# Shaping a nanobody against translation initiation factor eIF1

The surface this nanobody covers is made of strands and neighbouring loops, with a mixture of basic, polar, aromatic and aliphatic side chains. It belongs to eukaryotic translation initiation factor eIF1 from Endopterygota, a protein that helps the ribosome select start codons. All structures and binding effects described here are computed, and none comes from an experiment.

Target sequence: MSIQNLNTFDPFADAIKGADDDVQDGLVHIRIQQRNGRKTLTTVQGLSAEYDLKKIVRACKKEFACNGTVIEHPEYGEVLQLQGDQRENICQWLTKSGLAKPDQLKVHGF

Starting nanobody: QVQLQESGGGLVQAGGSLRLSCAVSGSIFYINSTDWYRQAPGKQRELVASLITGGSGRYADSVKGRFTITRDNAKNTVYLQMNSLKPEDTAVYYCHAWIELSEDSPIPVDYWGQGTQVTVSS

The predicted pose of the binder on its target:
């Protein structure tokens, strides 16, 4: 299954120019880190602070049969990190679990 | 401190071409992805092109076949080749990158350039 056209255009345009560290766009960003000599990782940023990300990562590890962890980021707060390219899996899981609506998900890079 | 600096904008007649550059400077370890956005007066910023390192470029429907995103890893510079320009392409174009600052950094950081004006006259 693929996440066709779920990565909608981000209309957030009133961000503070220059130092954009505090831009809040209300989206859940799903991105991959892919470089030589390292495993591919899927990063999920922007999930509501009300959610217990440790419980979410445990569920994802079981459902996707992958490793995962929650990492504290100095600018982004808690970020979910999963081993492998889990972009499609996490999009479907978050939607089915009711933790994010499809229009809140921004999937980077295809 | 990391900085993104766009250049190459300007005034061009419809049907013409421009090449935008985005130089990434500062102490960085690895650029994970780069994007170009644009914002016309009175409109919201829109994604134009995106490139994950190691992948293929992705484009908004309005620019497919006319715009090409590329990267020169040796220069840490991202390019947007814009061909067959239309007045509707008139906007400020912004470079964005998602960058690892060190080998031990767990999550990359987002950086934005200040923008470069592109004006396409009819």
């Amino acid at each position: 299954m693929s996440i066709q056209n779920l990565n909608t255009f981000d209309p957030f345009a009133d961000a503070i120019k220059g130092a954009d560290d505090d831009v809040q766009d209300g989206l859940v960003h799903i991105r991959i880190q892919q470089r030589n000599g390292r495993k591919t990782l899927t990063t999920v940023q922007g999930l509501s602070a009300e959610y217990d990300l440790k419980k979410i990562v445990r569920a994802c590890k079981k459902e996707f049969a992958c490793n995962g962890t929650v990492i504290e980021h100095p600018e982004y707060g808690e970020v979910l990190q999963l081993q492998g390219d889990q972009r499609e899996n996490i999009c479907q899981w978050l939607t089915k679990s009711g933790l994010a609506k499809p229009d809140q998900l921004k999937v980077h890079g295809f | 401190q990391v900085q993104l600096q766009e250049s190459g904008g300007g005034l061009v007649q419809a049907g013409g071409s421009l090449r935008l550059s985005c130089a990434v400077s500062g102490s960085i370890f690895y650029i994970n992805s780069t994007d170009w956005y644009r914002q016309a007066p009175g409109k919201q910023r829109e994604l134009v092109a995106s490139l994950i390192t190691g992948g293929s470029g992705r484009y908004a429907d309005s620019v497919k076949g006319r715009f090409t995103i590329t990267r020169d890893n040796a220069k840490n510079t991202v390019y947007l080749q814009m061909n067959s320009l239309k007045p509707e392409d008139t906007a400020v174009y912004y470079c964005h990158a998602w960058i690892e600052l060190s080998e031990d950094s767990p999550i990359p950081v987002d950086y934005w350039g200040q923008g470069t004006q592109v004006t396409v006259s009819s």

Residues are numbered sequentially along each chain, without an antibody numbering scheme. Of the binder's three variable loops, CDR1 meets target Gln33, Gln34 and Arg35, while CDR2 lies against target Ile32, Gly109 and Phe110. CDR3 stretches from target Arg31 and Thr43 across to Ile71, His73, Tyr76 and Val79. Each round makes one or more replacements in the running best, which at first is the starting nanobody.

## Round 1: D110N

Binder Asp110, in CDR3, forms a salt bridge with target Arg31 and hydrogen-bonds to target Tyr76, with backbone atoms also taking part. D110N exchanges its carboxylate for a neutral amide of similar size.

The variant is far less likely to bind, by the model, and is dropped. It has no reliable placement on the target, so its contacts cannot be read. Since asparagine keeps the shape and can still form hydrogen bonds, the probable cause is the loss of negative charge opposite Arg31.

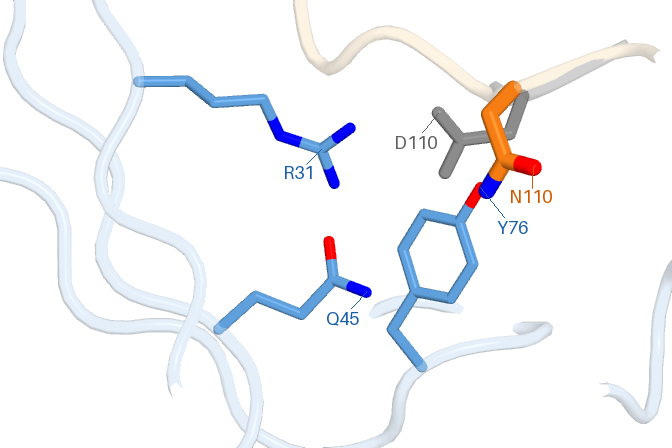
D110N laid onto the earlier pose near target Arg31, Gln45 and Tyr76, with the old side chain gray, the new one orange and target residues blue. These views use one predicted model apiece and draw its polar contacts as dashes; a bond that most other predictions lack is treated as absent in the text.

## Round 2: T53N/R58K/D110E

In the binder's CDR2, Thr53 grazes target Gln34 and Arg58 rests against target Phe110. T53N/R58K/D110E changes both and lengthens the acid that pairs with target Arg31.

Together these replacements are predicted to weaken binding greatly, and none is kept. The complex becomes uncertain even though every charge is preserved. Glutamate may overshoot the spot that aspartate reaches, but either CDR2 change could also be responsible.

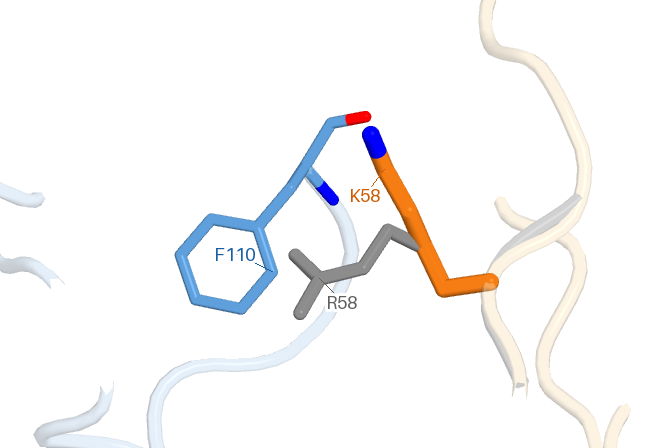
R58K laid onto the earlier pose beside target Phe110.

## Round 3: N32G

Binder Asn32, in CDR1, lies against target Gln33. N32G removes its side chain altogether.

A large weakening of binding is predicted, so the asparagine stays. No dependable pose emerges for the variant. Glycine gives up the packing against Gln33 and allows the backbone more freedom, and either effect could unsettle the loop.

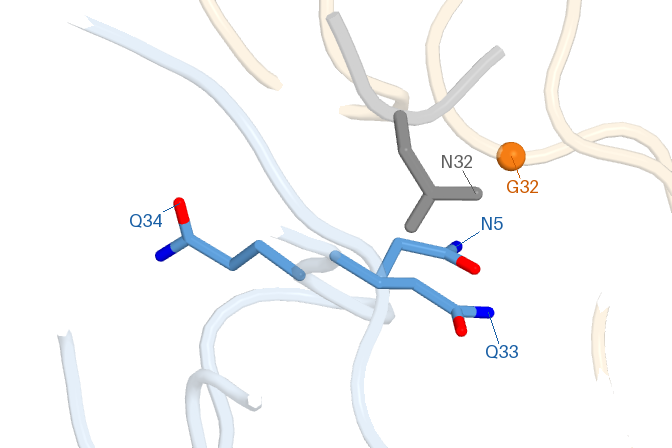
N32G with target Asn5, Gln33 and Gln34.

## Round 4: F29D/T53L/D110N

F29D/T53L/D110N puts an acid in place of binder Phe29, the CDR1 ring that leans on target Arg35. It also makes the lightly engaged Thr53 hydrophobic and neutralizes Asp110 opposite target Arg31.

By the model, this combination is much less likely to bind, and it is discarded. Its position on the target is unresolved. D110N produced a similar loss alone, so the round says little about the other two replacements.

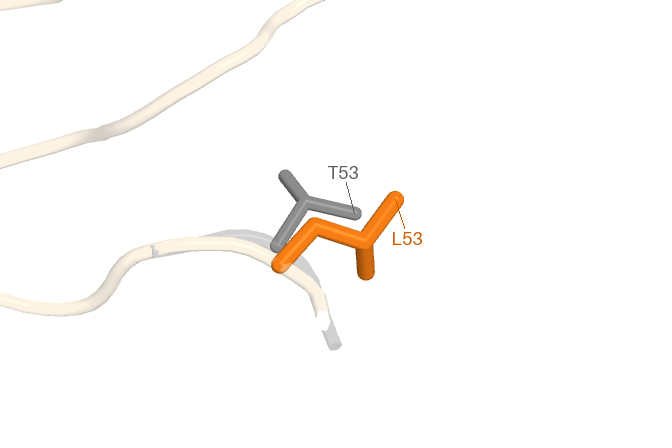
T53L laid onto the earlier pose, with no target residue near enough to be drawn.

## Round 5: V109S

Binder Val109, in CDR3, only brushes target His73, Glu75 and Tyr76. V109S substitutes a smaller side chain bearing a hydroxyl group.

The replacement is predicted to strengthen binding, and the variant becomes the running best. Ser109 forms a hydrogen bond with target His73. This polar loop of the target offers valine little to pack against, and it appears better served by a group that can pair with the histidine.

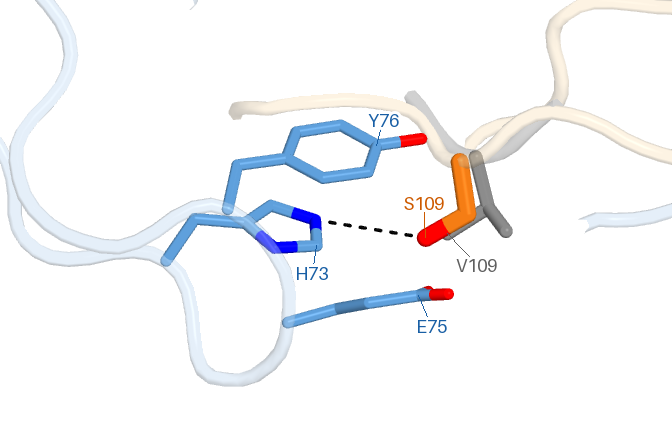
V109S with target His73, Glu75 and Tyr76.

## Round 6: I28F/Y30R/S109V

In CDR1, binder Ile28 has no lasting target contact, whereas Tyr30 hydrogen-bonds to the backbone of target Gln34 and lies along Arg35. I28F/Y30R/S109V alters both and returns Ser109, the partner of target His73, to valine.

The result is far less likely to bind, by the model, and the running best is unchanged. No trustworthy complex is obtained. Reverting position 109 presumably surrenders the previous gain, and an arginine at 30 may repel target Arg35, but the effects cannot be separated.

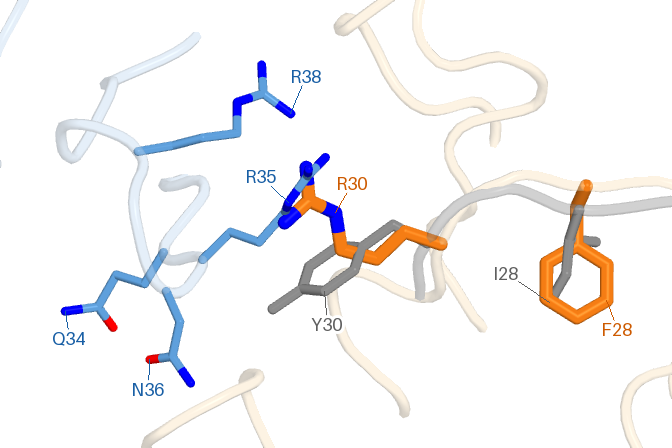
Y30R and I28F laid onto the earlier pose near target Gln34, Arg35, Asn36 and Arg38.

## Round 7: S105E

Binder Ser105 sits in CDR3 without touching the target consistently. S105E introduces a longer, negatively charged side chain.

Binding is predicted to strengthen, and Glu105 joins Ser109 in the running best. The glutamate finds no regular partner either, so the contacts do not explain the gain. Longer-range attraction to the target's basic residues and an effect on loop shape are both possible.

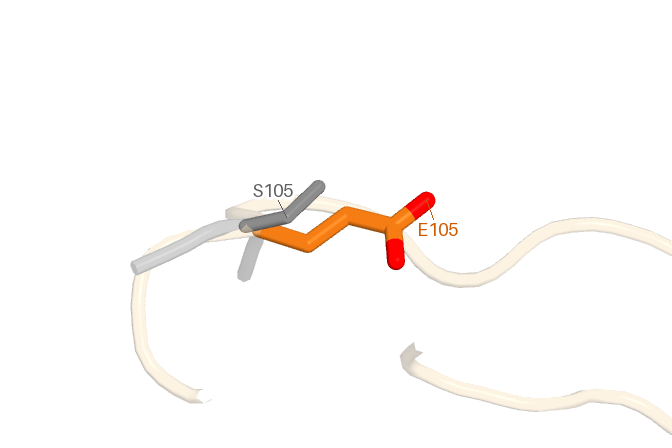
S105E with the old binder laid onto the new pose and no target residue close enough to be drawn.

## Round 8: N32Y

N32Y returns to binder Asn32 and its contact with target Gln33, this time supplying a large aromatic ring.

The model makes the tyrosine variant much less likely to bind, and it is set aside. Its docking is too uncertain to interpret. With both glycine and tyrosine faring poorly, the site seems to need a side chain of about asparagine's size, perhaps with its particular polarity.

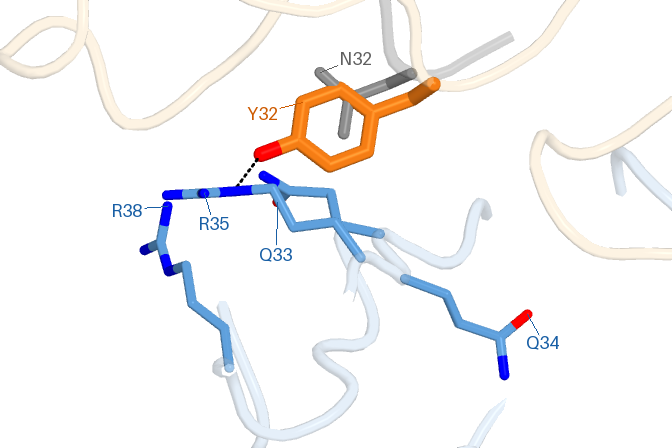
N32Y with target Gln33, Gln34, Arg35 and Arg38.

## Round 9: N32D/G55Y/P106T

N32D/G55Y/P106T touches all three binder loops. Asn32 packs against target Gln33, Gly55 in CDR2 has no persistent contact, and Pro106 in CDR3 rests on target Ile71.

The set is predicted to weaken binding sharply and is not carried forward. The model cannot settle on a complex. A charge beside Gln33, new bulk in CDR2 or the loss of proline's rigidity could each contribute, so this round does not establish how aspartate alone would behave.

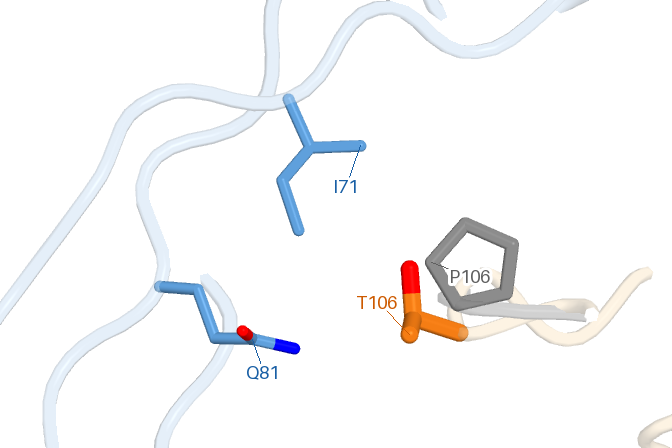
P106T laid onto the earlier pose near target Ile71 and Gln81.

## Round 10: R58W

In the running best, binder Arg58 makes only glancing contact with Gly109 and Phe110 at the target's C terminus. R58W replaces this flexible, charged side chain with a broad, rigid one.

Tryptophan leaves the nanobody far less likely to bind, by the model, and is rejected. No credible pose shows its ring pairing with Phe110. The indole may be too bulky for the space, however suitable an aromatic neighbour might seem.

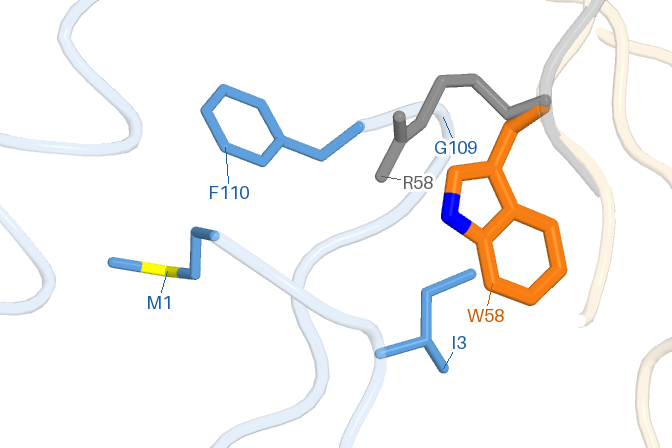
R58W laid onto the earlier pose near target Met1, Ile3, Gly109 and Phe110.

## Round 11: P108G

Binder Pro108 presses against target Gln33 from within CDR3. P108G exchanges the most constrained residue for the most flexible.

This is predicted to weaken binding severely, and the proline is retained. The variant cannot be placed with confidence. Removing the ring probably costs both the contact with Gln33 and the backbone restraint that positions nearby binder residues.

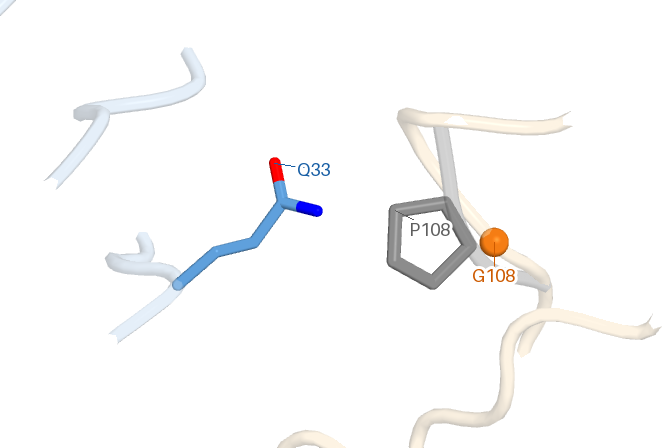
P108G laid onto the earlier pose beside target Gln33.

## Round 12: P108N

P108N puts a polar amide in place of the same binder proline, next to the amide of target Gln33.

Again the design is much less likely to bind, by the model, and is not kept. The pose is unreliable, with no evidence that the amides pair. Having a side chain is evidently insufficient, which points to the shape or rigidity of the proline ring.

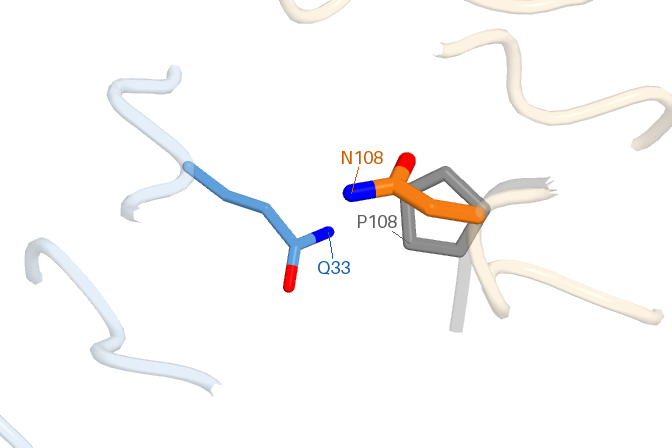
P108N laid onto the earlier pose beside target Gln33.

## Round 13: D110L

D110L gives the binder a branched hydrocarbon where Asp110 engages target Arg31 and Tyr76.

The predicted effect is a large weakening of binding, so Asp110 remains. No well-defined complex results. Leucine can offer neither a salt bridge nor side-chain hydrogen bonds, and its outcome agrees with that of asparagine in suggesting that Arg31 needs an acidic partner.

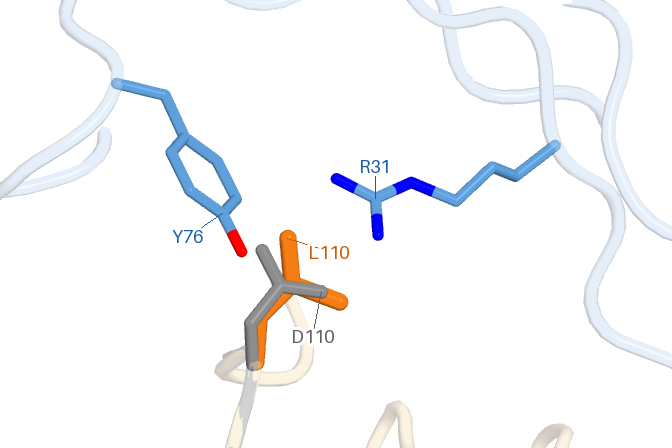
D110L laid onto the earlier pose near target Arg31 and Tyr76.

## Round 14: E100K

Binder Glu100, in CDR3, hydrogen-bonds to target Gln33 in the running best, and it formed a salt bridge with target Arg35 in the starting design. E100K reverses its charge.

By the model, the lysine variant is far less likely to bind, and it is abandoned. Its arrangement on the target is uncertain. Lysine cannot accept a hydrogen bond through its side chain, and it is probably repelled by Arg35.

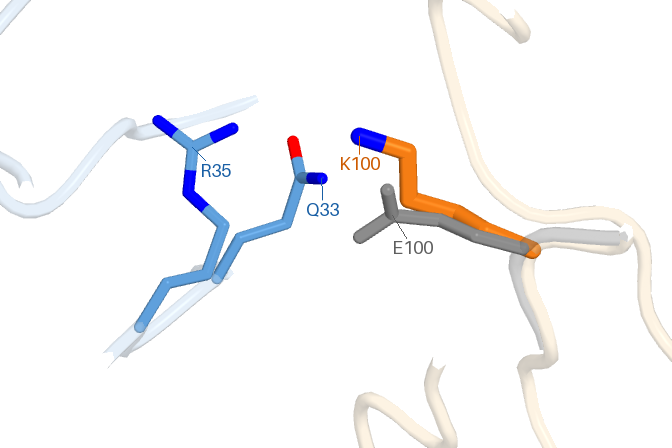
E100K laid onto the earlier pose near target Gln33 and Arg35.

## Round 15: R58V

R58V places a short, branched, nonpolar side chain where binder Arg58 skims target Gly109 and Phe110.

Valine is predicted to strengthen binding and enters the running best. The pose shifts, and Val58 now packs against both target residues. Compactness may let CDR2 settle closer to the end of the target chain. That reading fits the loss with tryptophan and is compatible with the lysine variant, although lysine was never tried alone.

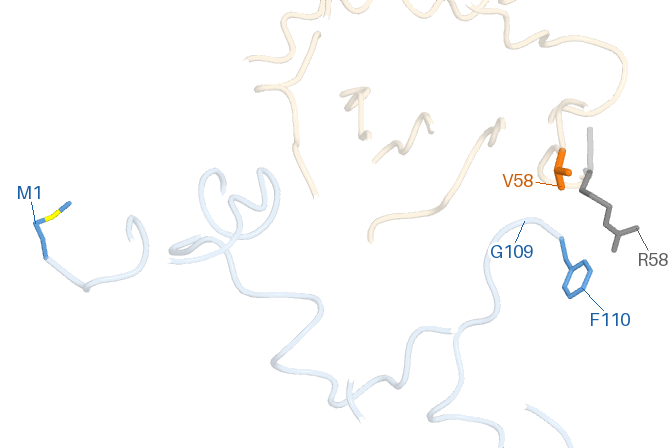
R58V with target Met1, Gly109 and Phe110.

## Round 16: G55N/G57P/I107V

Binder Gly55 and Gly57, both in CDR2, lack steady target contacts, while Ile107 in CDR3 nestles among target Thr43, Ile71, His73, Tyr76 and Val79. G55N/G57P/I107V replaces both glycines and shortens the isoleucine by one carbon.

The new design is more likely to bind, by the model, and all three replacements are kept. Asn55 gains a hydrogen bond to target Gln34. Pro57 makes no sustained contact but may stiffen the loop, and Val107 loses Thr43 while keeping the rest of its patch. Because they arrive together, no single replacement can be credited.

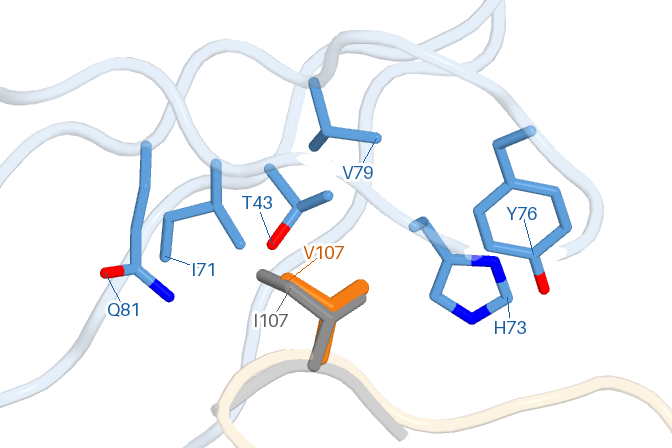
I107V with target Thr43, Ile71, His73, Tyr76, Val79 and Gln81.

## The final design

The best design overall carries G55N/G57P/R58V/S105E/I107V/V109S. It is far more likely to bind than the starting nanobody, by the model, and its interface is predicted with confidence.

Final nanobody: QVQLQESGGGLVQAGGSLRLSCAVSGSIFYINSTDWYRQAPGKQRELVASLITGNSPVYADSVKGRFTITRDNAKNTVYLQMNSLKPEDTAVYYCHAWIELSEDEPVPSDYWGQGTQVTVSS

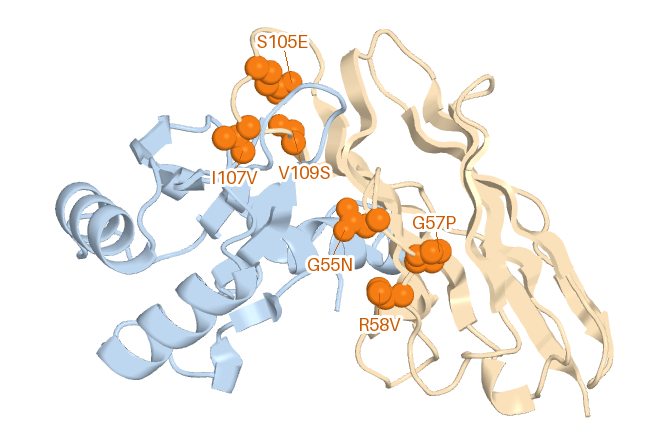
The whole final complex, with the target pale blue, the binder pale orange and the side chains that differ from the start shown as orange spheres.

## What this target wants from a binder

The predictions favor acids opposite the target's arginines: binder Asp110 for Arg31 and Tyr76, and Glu100 for Arg35 and Gln33. Around target Gln33 they favor a close fit from binder Asn32 and the rigid Pro108. Compact nonpolar side chains suit binder position 58, against target Gly109 and Phe110, and position 107, against target Ile71, His73, Tyr76 and Val79. A small hydroxyl at binder position 109 suits target His73.

Binder Glu105 is favored for reasons the contacts leave open, and Asn55 and Pro57 are supported only as part of a group. Other binder residues support the modelled interface without having been tested singly. Tyr30 meets target Gln34 and Arg35, Tyr37 bonds to target Lys106, Ile52 and Pro106 cover target Ile32 and Ile71 respectively, and Trp98 spans target Arg31, Gln33, Thr43 and Tyr76.

On the binder, the predictions argue against neutralizing Asp110, reversing the charge of Glu100, removing the ring of Pro108, stripping the side chain from Asn32, and placing a bulky aromatic at position 32 or 58.